Interviewer: What is the target, and where does the binder sit?

Designer: It is the molecular chaperone DnaJ from Sulfurospirillum, possibly just one domain. A 67-residue minibinder lays its first and third helices across a mostly helical site that mixes aromatic and charged side chains. All structures here are computed, and every verdict on binding comes from a prediction of the interface, not a measurement.

Interviewer: The target sequence is: MTYNEFEKAVEVMQLCTKVTQENLKARYKELSKLYHPDMPTGDAKKFDELAHAYRLLKTYMQEYKFSFTKEEFSEQHPTILNMEDWLSGRG

The binder starts as: MSPAFAIFAKLMLEVFDAIDSGTDAKTLEELLKQVKEAKKRFSGDEASFYGDVLEDILEDALKEIKS

What does D20Y do in the binder's first helix?

Designer: D20 forms salt bridges with target K29 and K33. With tyrosine, predicted binding is stronger, and this becomes the working design. Y20 rests against K29, so packing along the lysine may make up for the lost charge pairs.

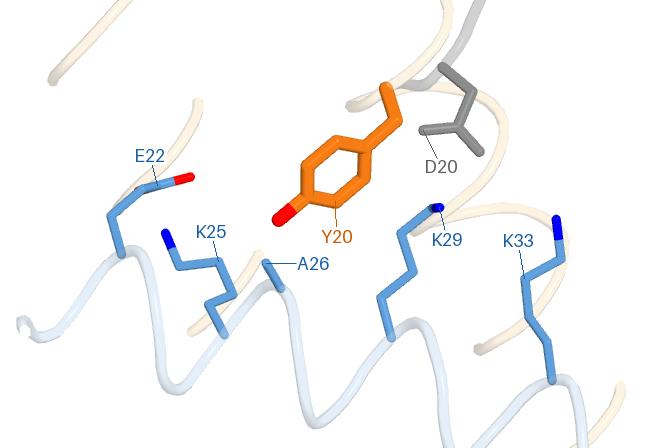
D20Y near target K29 and K33, with the old side chain gray, the new one orange and target residues blue. These views use one predicted model apiece and draw its polar contacts as dashes; the text counts only contacts that most of the models share.

Interviewer: What about M1E with L13F?

Designer: M1, at the binder's tip, touches target P37, and L13 touches target H36. The variant ranks far lower and is dropped. It has no reliable placement on the target, and neither substitution can be singled out.

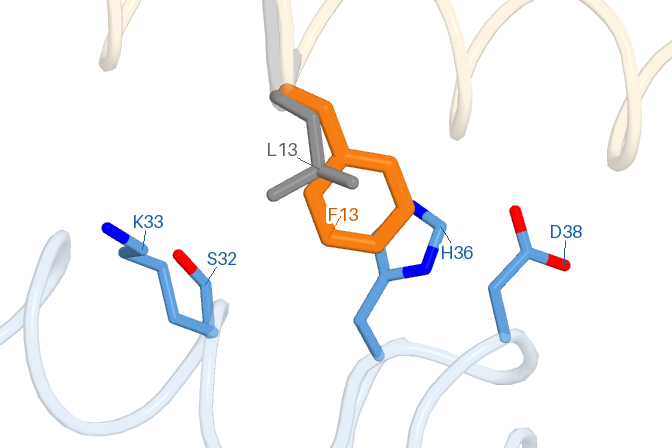
L13F laid onto the earlier pose, near target K33 and H36.

Interviewer: And F16E with D56Q?

Designer: F16 lies against target Y28 and K29, while D56, in the third helix, pairs with target K58. Together the substitutions are predicted to be very damaging, leaving the docking uncertain. Losing aromatic packing, a salt bridge or both could be responsible.

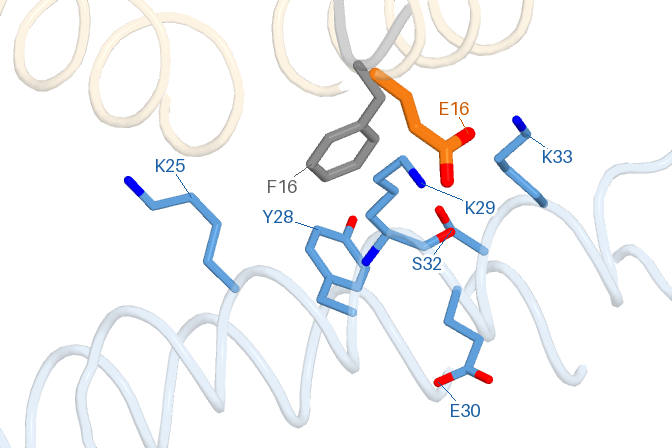
F16E laid onto the earlier pose, near target Y28 and K29.

Interviewer: How do A9Y and M12V fare?

Designer: A9 nestles against target H36, P37 and F47, with a backbone hydrogen bond to H36. M12 meets target Y28 and F47. Predicted binding is much weaker, with no dependable complex. Tyrosine may be too bulky, or valine too short.

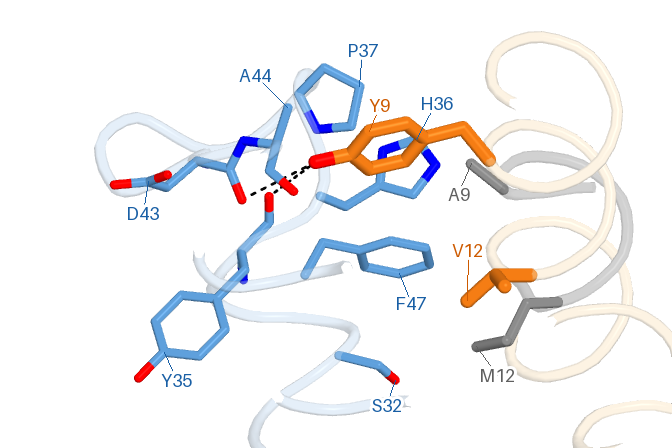
A9Y and M12V near target H36, P37 and F47.

Interviewer: What happens with Y20D and F49L?

Designer: Y20 leans on target K29, and F49, in the third helix, on target A51, H52 and R55. This variant ranks higher and becomes the working design. D20 regains both salt bridges, and L49 keeps the phenylalanine's partners. Only F49L now differs from the start, so leucine accounts for the gain over that design, perhaps by fitting more easily.

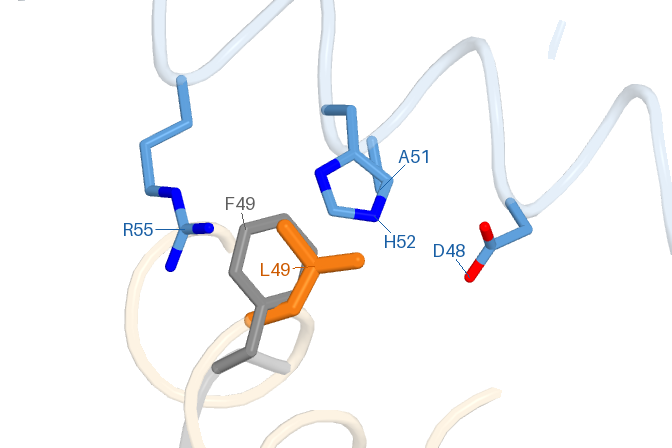
F49L near target A51, H52 and R55.

Interviewer: What about A9I alone?

Designer: It replaces the alanine beside target H36, P37 and F47, and is expected to hurt. I9 still touches H36 and F47 but loses P37 and the backbone hydrogen bond. Branching so near the backbone may be awkward here.

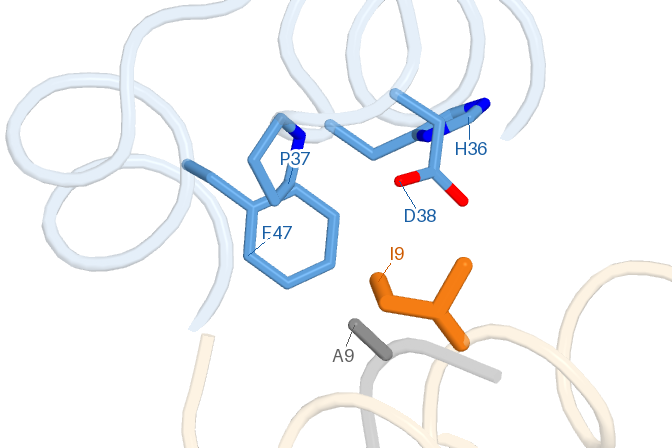
A9I near target H36, P37 and F47.

Interviewer: And D56A?

Designer: D56 makes a hydrogen bond to target Y54 and a salt bridge to target K58. Predicted binding is weaker with alanine. It still touches K58 but forms neither polar interaction, which suggests the carboxylate matters.

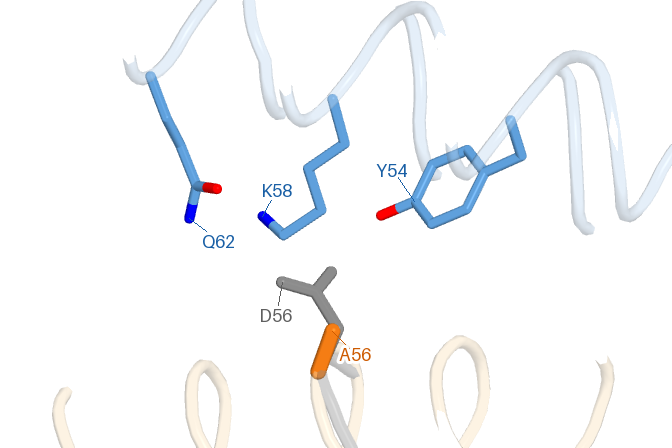
D56A near target Y54 and K58.

Interviewer: What comes of A9L, V53I and L58N together?

Designer: A9 sits by target H36, P37 and F47, V53 meets target Y28, A51 and Y54, and L58 has no lasting contact. The variant ranks far lower. L9 and I53 keep those partners, but binder F5 loses target P37, A44 and F47. N58 stays off the interface and might unsettle the binder's own packing, though the causes cannot be separated.

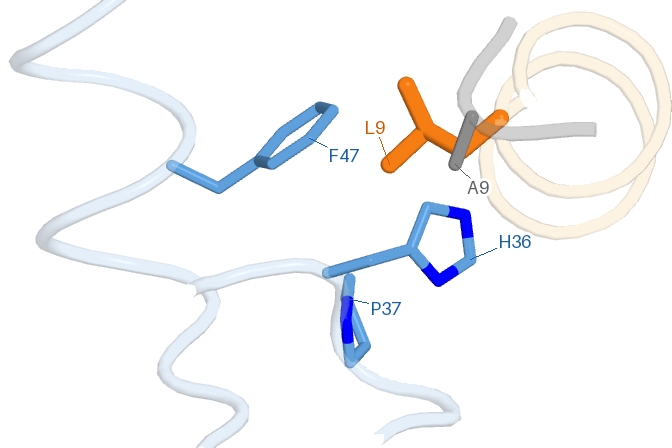
A9L near target H36, P37 and F47.

Interviewer: And A9N, L28F and S48T?

Designer: A9 has the same neighbours, L28 in the second helix has no steady partner on the target, and S48 only grazes target R55. The set is predicted to be very damaging. N9 retains only H36, and binder F5 loses target A44. A polar amide may suit this patch poorly, but the other substitutions could contribute.

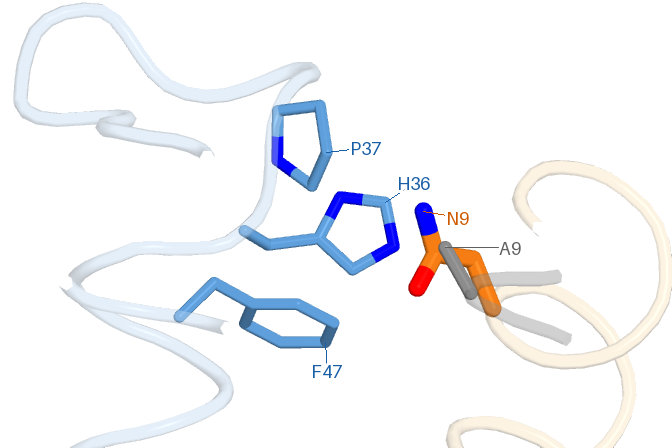
A9N near target H36, P37 and F47.

Interviewer: How about Y50L with G51A?

Designer: Y50 lies against target F47 and A51 and hydrogen bonds to target D48, while binder G51 makes no regular contact. The pair is expected to hurt. L50 reaches only F47, so losing the ring and hydroxyl is a plausible cause, though G51A may share the blame.

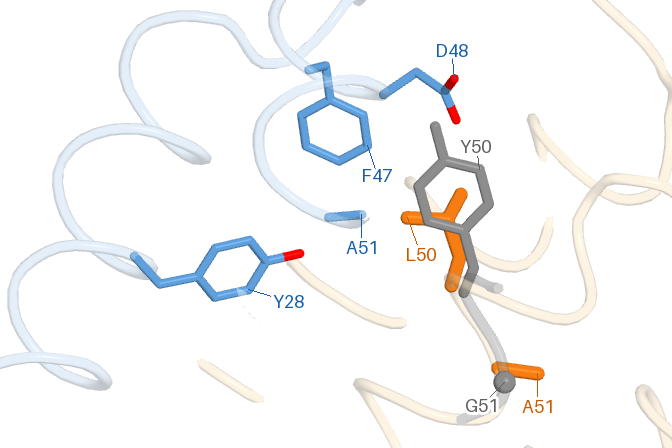
Y50L and G51A near target F47, D48 and A51.

Interviewer: What does L49W do?

Designer: L49 fits against target A51, H52 and R55. Tryptophan ranks far lower and gives no convincing bound arrangement. Since leucine also outranks phenylalanine, room for large rings may be limited.

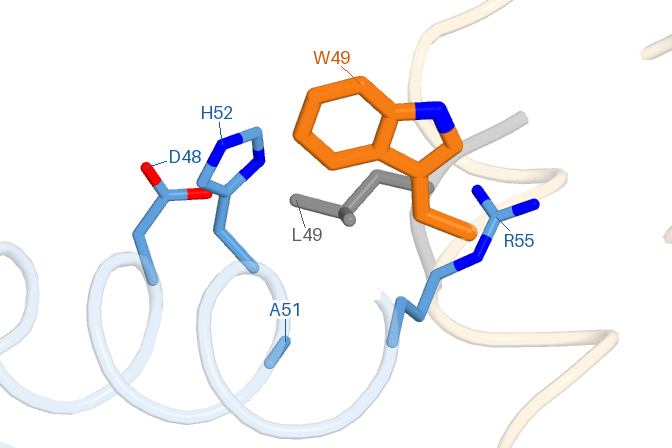
L49W near target A51, H52 and R55.

Interviewer: And M1V, F16M and D20G?

Designer: M1 brushes target P37, F16 covers target Y28, K29 and K33, and D20 pairs with both lysines. Predicted binding is much weaker. M16 keeps the ring's partners, but V1 and G20 make no steady contact, and binder A9 loses its packing against target H36 and F47. Glycine removes the salt bridges and may loosen the helix, although its effect is not isolated.

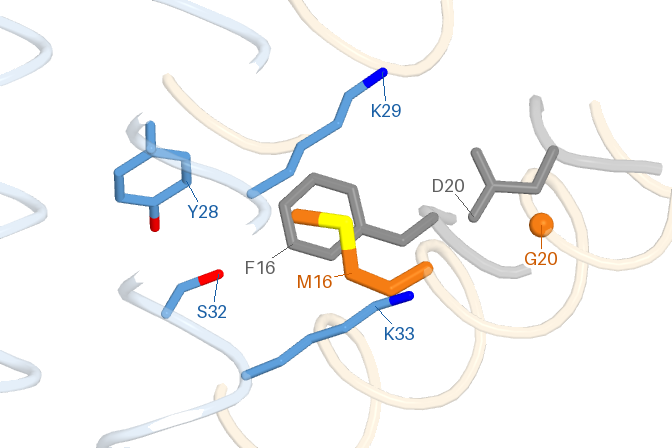
F16M and D20G near target Y28, K29 and K33.

Interviewer: What about L49Q?

Designer: Replacing the leucine against target A51, H52 and R55 with glutamine is expected to hurt badly. No trustworthy placement emerges. The two are similar in size, so the position probably needs a nonpolar side chain.

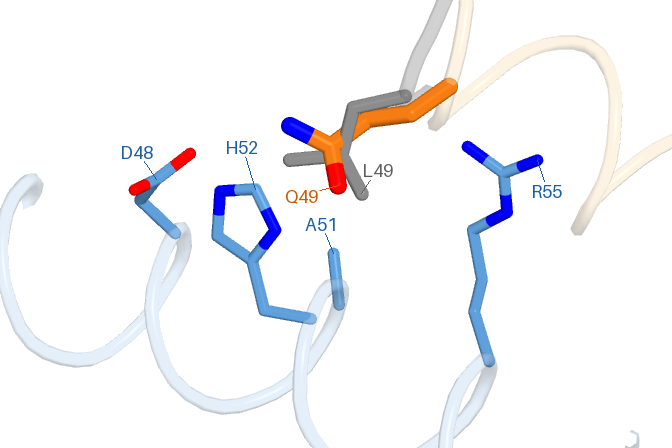
L49Q near target A51, H52 and R55.

Interviewer: How do A9L, D52E and I57F fare?

Designer: A9 adjoins target H36, P37 and F47, D52 pairs with target R55, and I57 touches target Y28. The combination is predicted to be advantageous and becomes the working design. L9 keeps its neighbours without the backbone hydrogen bond, E52 keeps the salt bridge, and F57 spans target K25, Y28 and Y54. That broader packing may help, but no substitution earns sole credit, and A9L also appears in a much poorer variant.

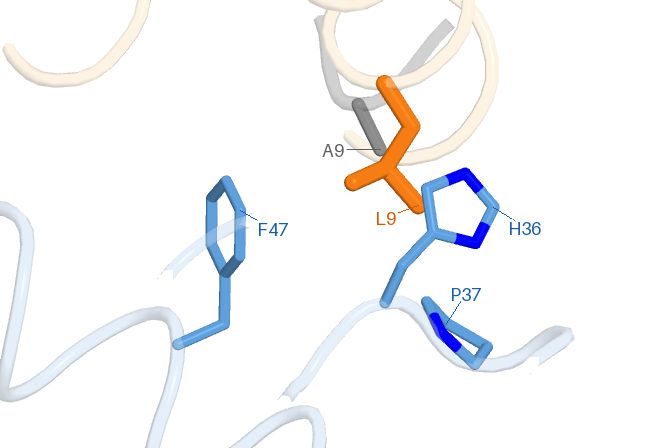
A9L beside target H36, P37 and F47.

Interviewer: What does F57Q do?

Designer: It removes the ring lying across target K25, Y28 and Y54. The variant ranks far lower, and its position on the target is unresolved. Glutamine probably cannot supply the hydrophobic surface that isoleucine or phenylalanine offers.

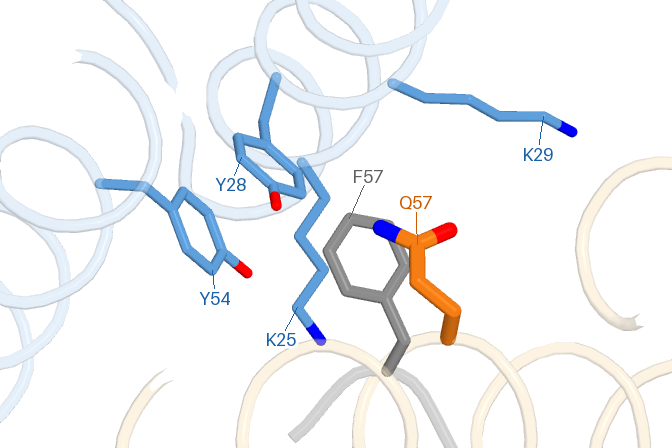
F57Q near target K25, Y28 and Y54.

Interviewer: And Y50L by itself?

Designer: Y50 contacts target F47, D48 and A51, with its hydrogen bond to D48. Predicted binding is much weaker with leucine. L50 again keeps only F47, and binder F5 loses target A44. Here the substitution is isolated, suggesting that tyrosine's reach, its hydroxyl or both matter.

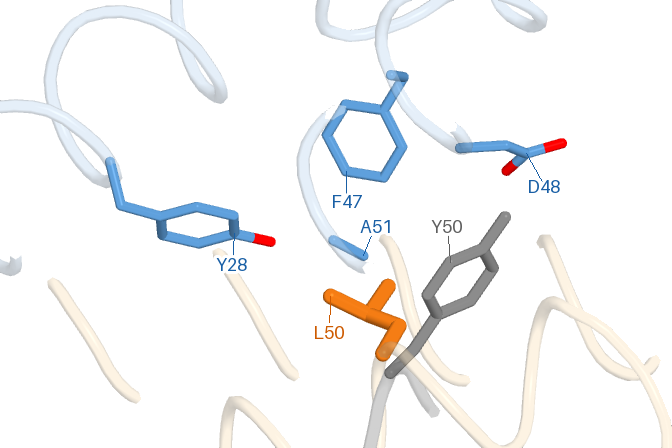
Y50L near target F47, D48 and A51.

Interviewer: Which design comes out best overall?

Designer: The one carrying A9L, F49L, D52E and I57F. It ranks far higher than the start, and its interface is predicted with confidence.

Its sequence is: MSPAFAIFLKLMLEVFDAIDSGTDAKTLEELLKQVKEAKKRFSGDEASLYGEVLEDFLEDALKEIKS

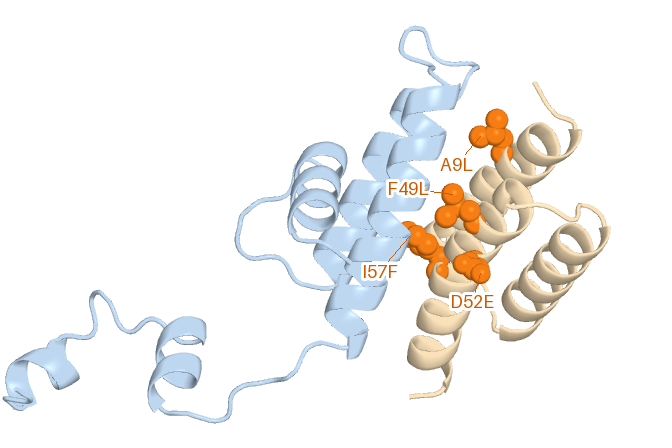
The final complex, target pale blue and binder pale orange, with side chains that differ from the start as orange spheres.

Interviewer: So what does this target want from a binder?

Designer: The predictions favor a hydrophobic face bordered by acids. On the binder's first helix, F5, L9, M12 and L13 cover the patch around target H36, P37 and F47, while F16 lies over target Y28 and K29. On the third, they favor leucine at 49, tyrosine at 50 reaching target D48, and a hydrophobic residue such as phenylalanine at 57, which joins V53 against target Y28 and Y54.

Around that face, binder D20, E52, D56 and D60 pair with the target's lysines and arginine. D56 has the clearest support, while position 20 also accepts tyrosine. The predictions argue against glutamine at 49 or 57, tryptophan at 49, isoleucine at 9, leucine at 50 and alanine at 56.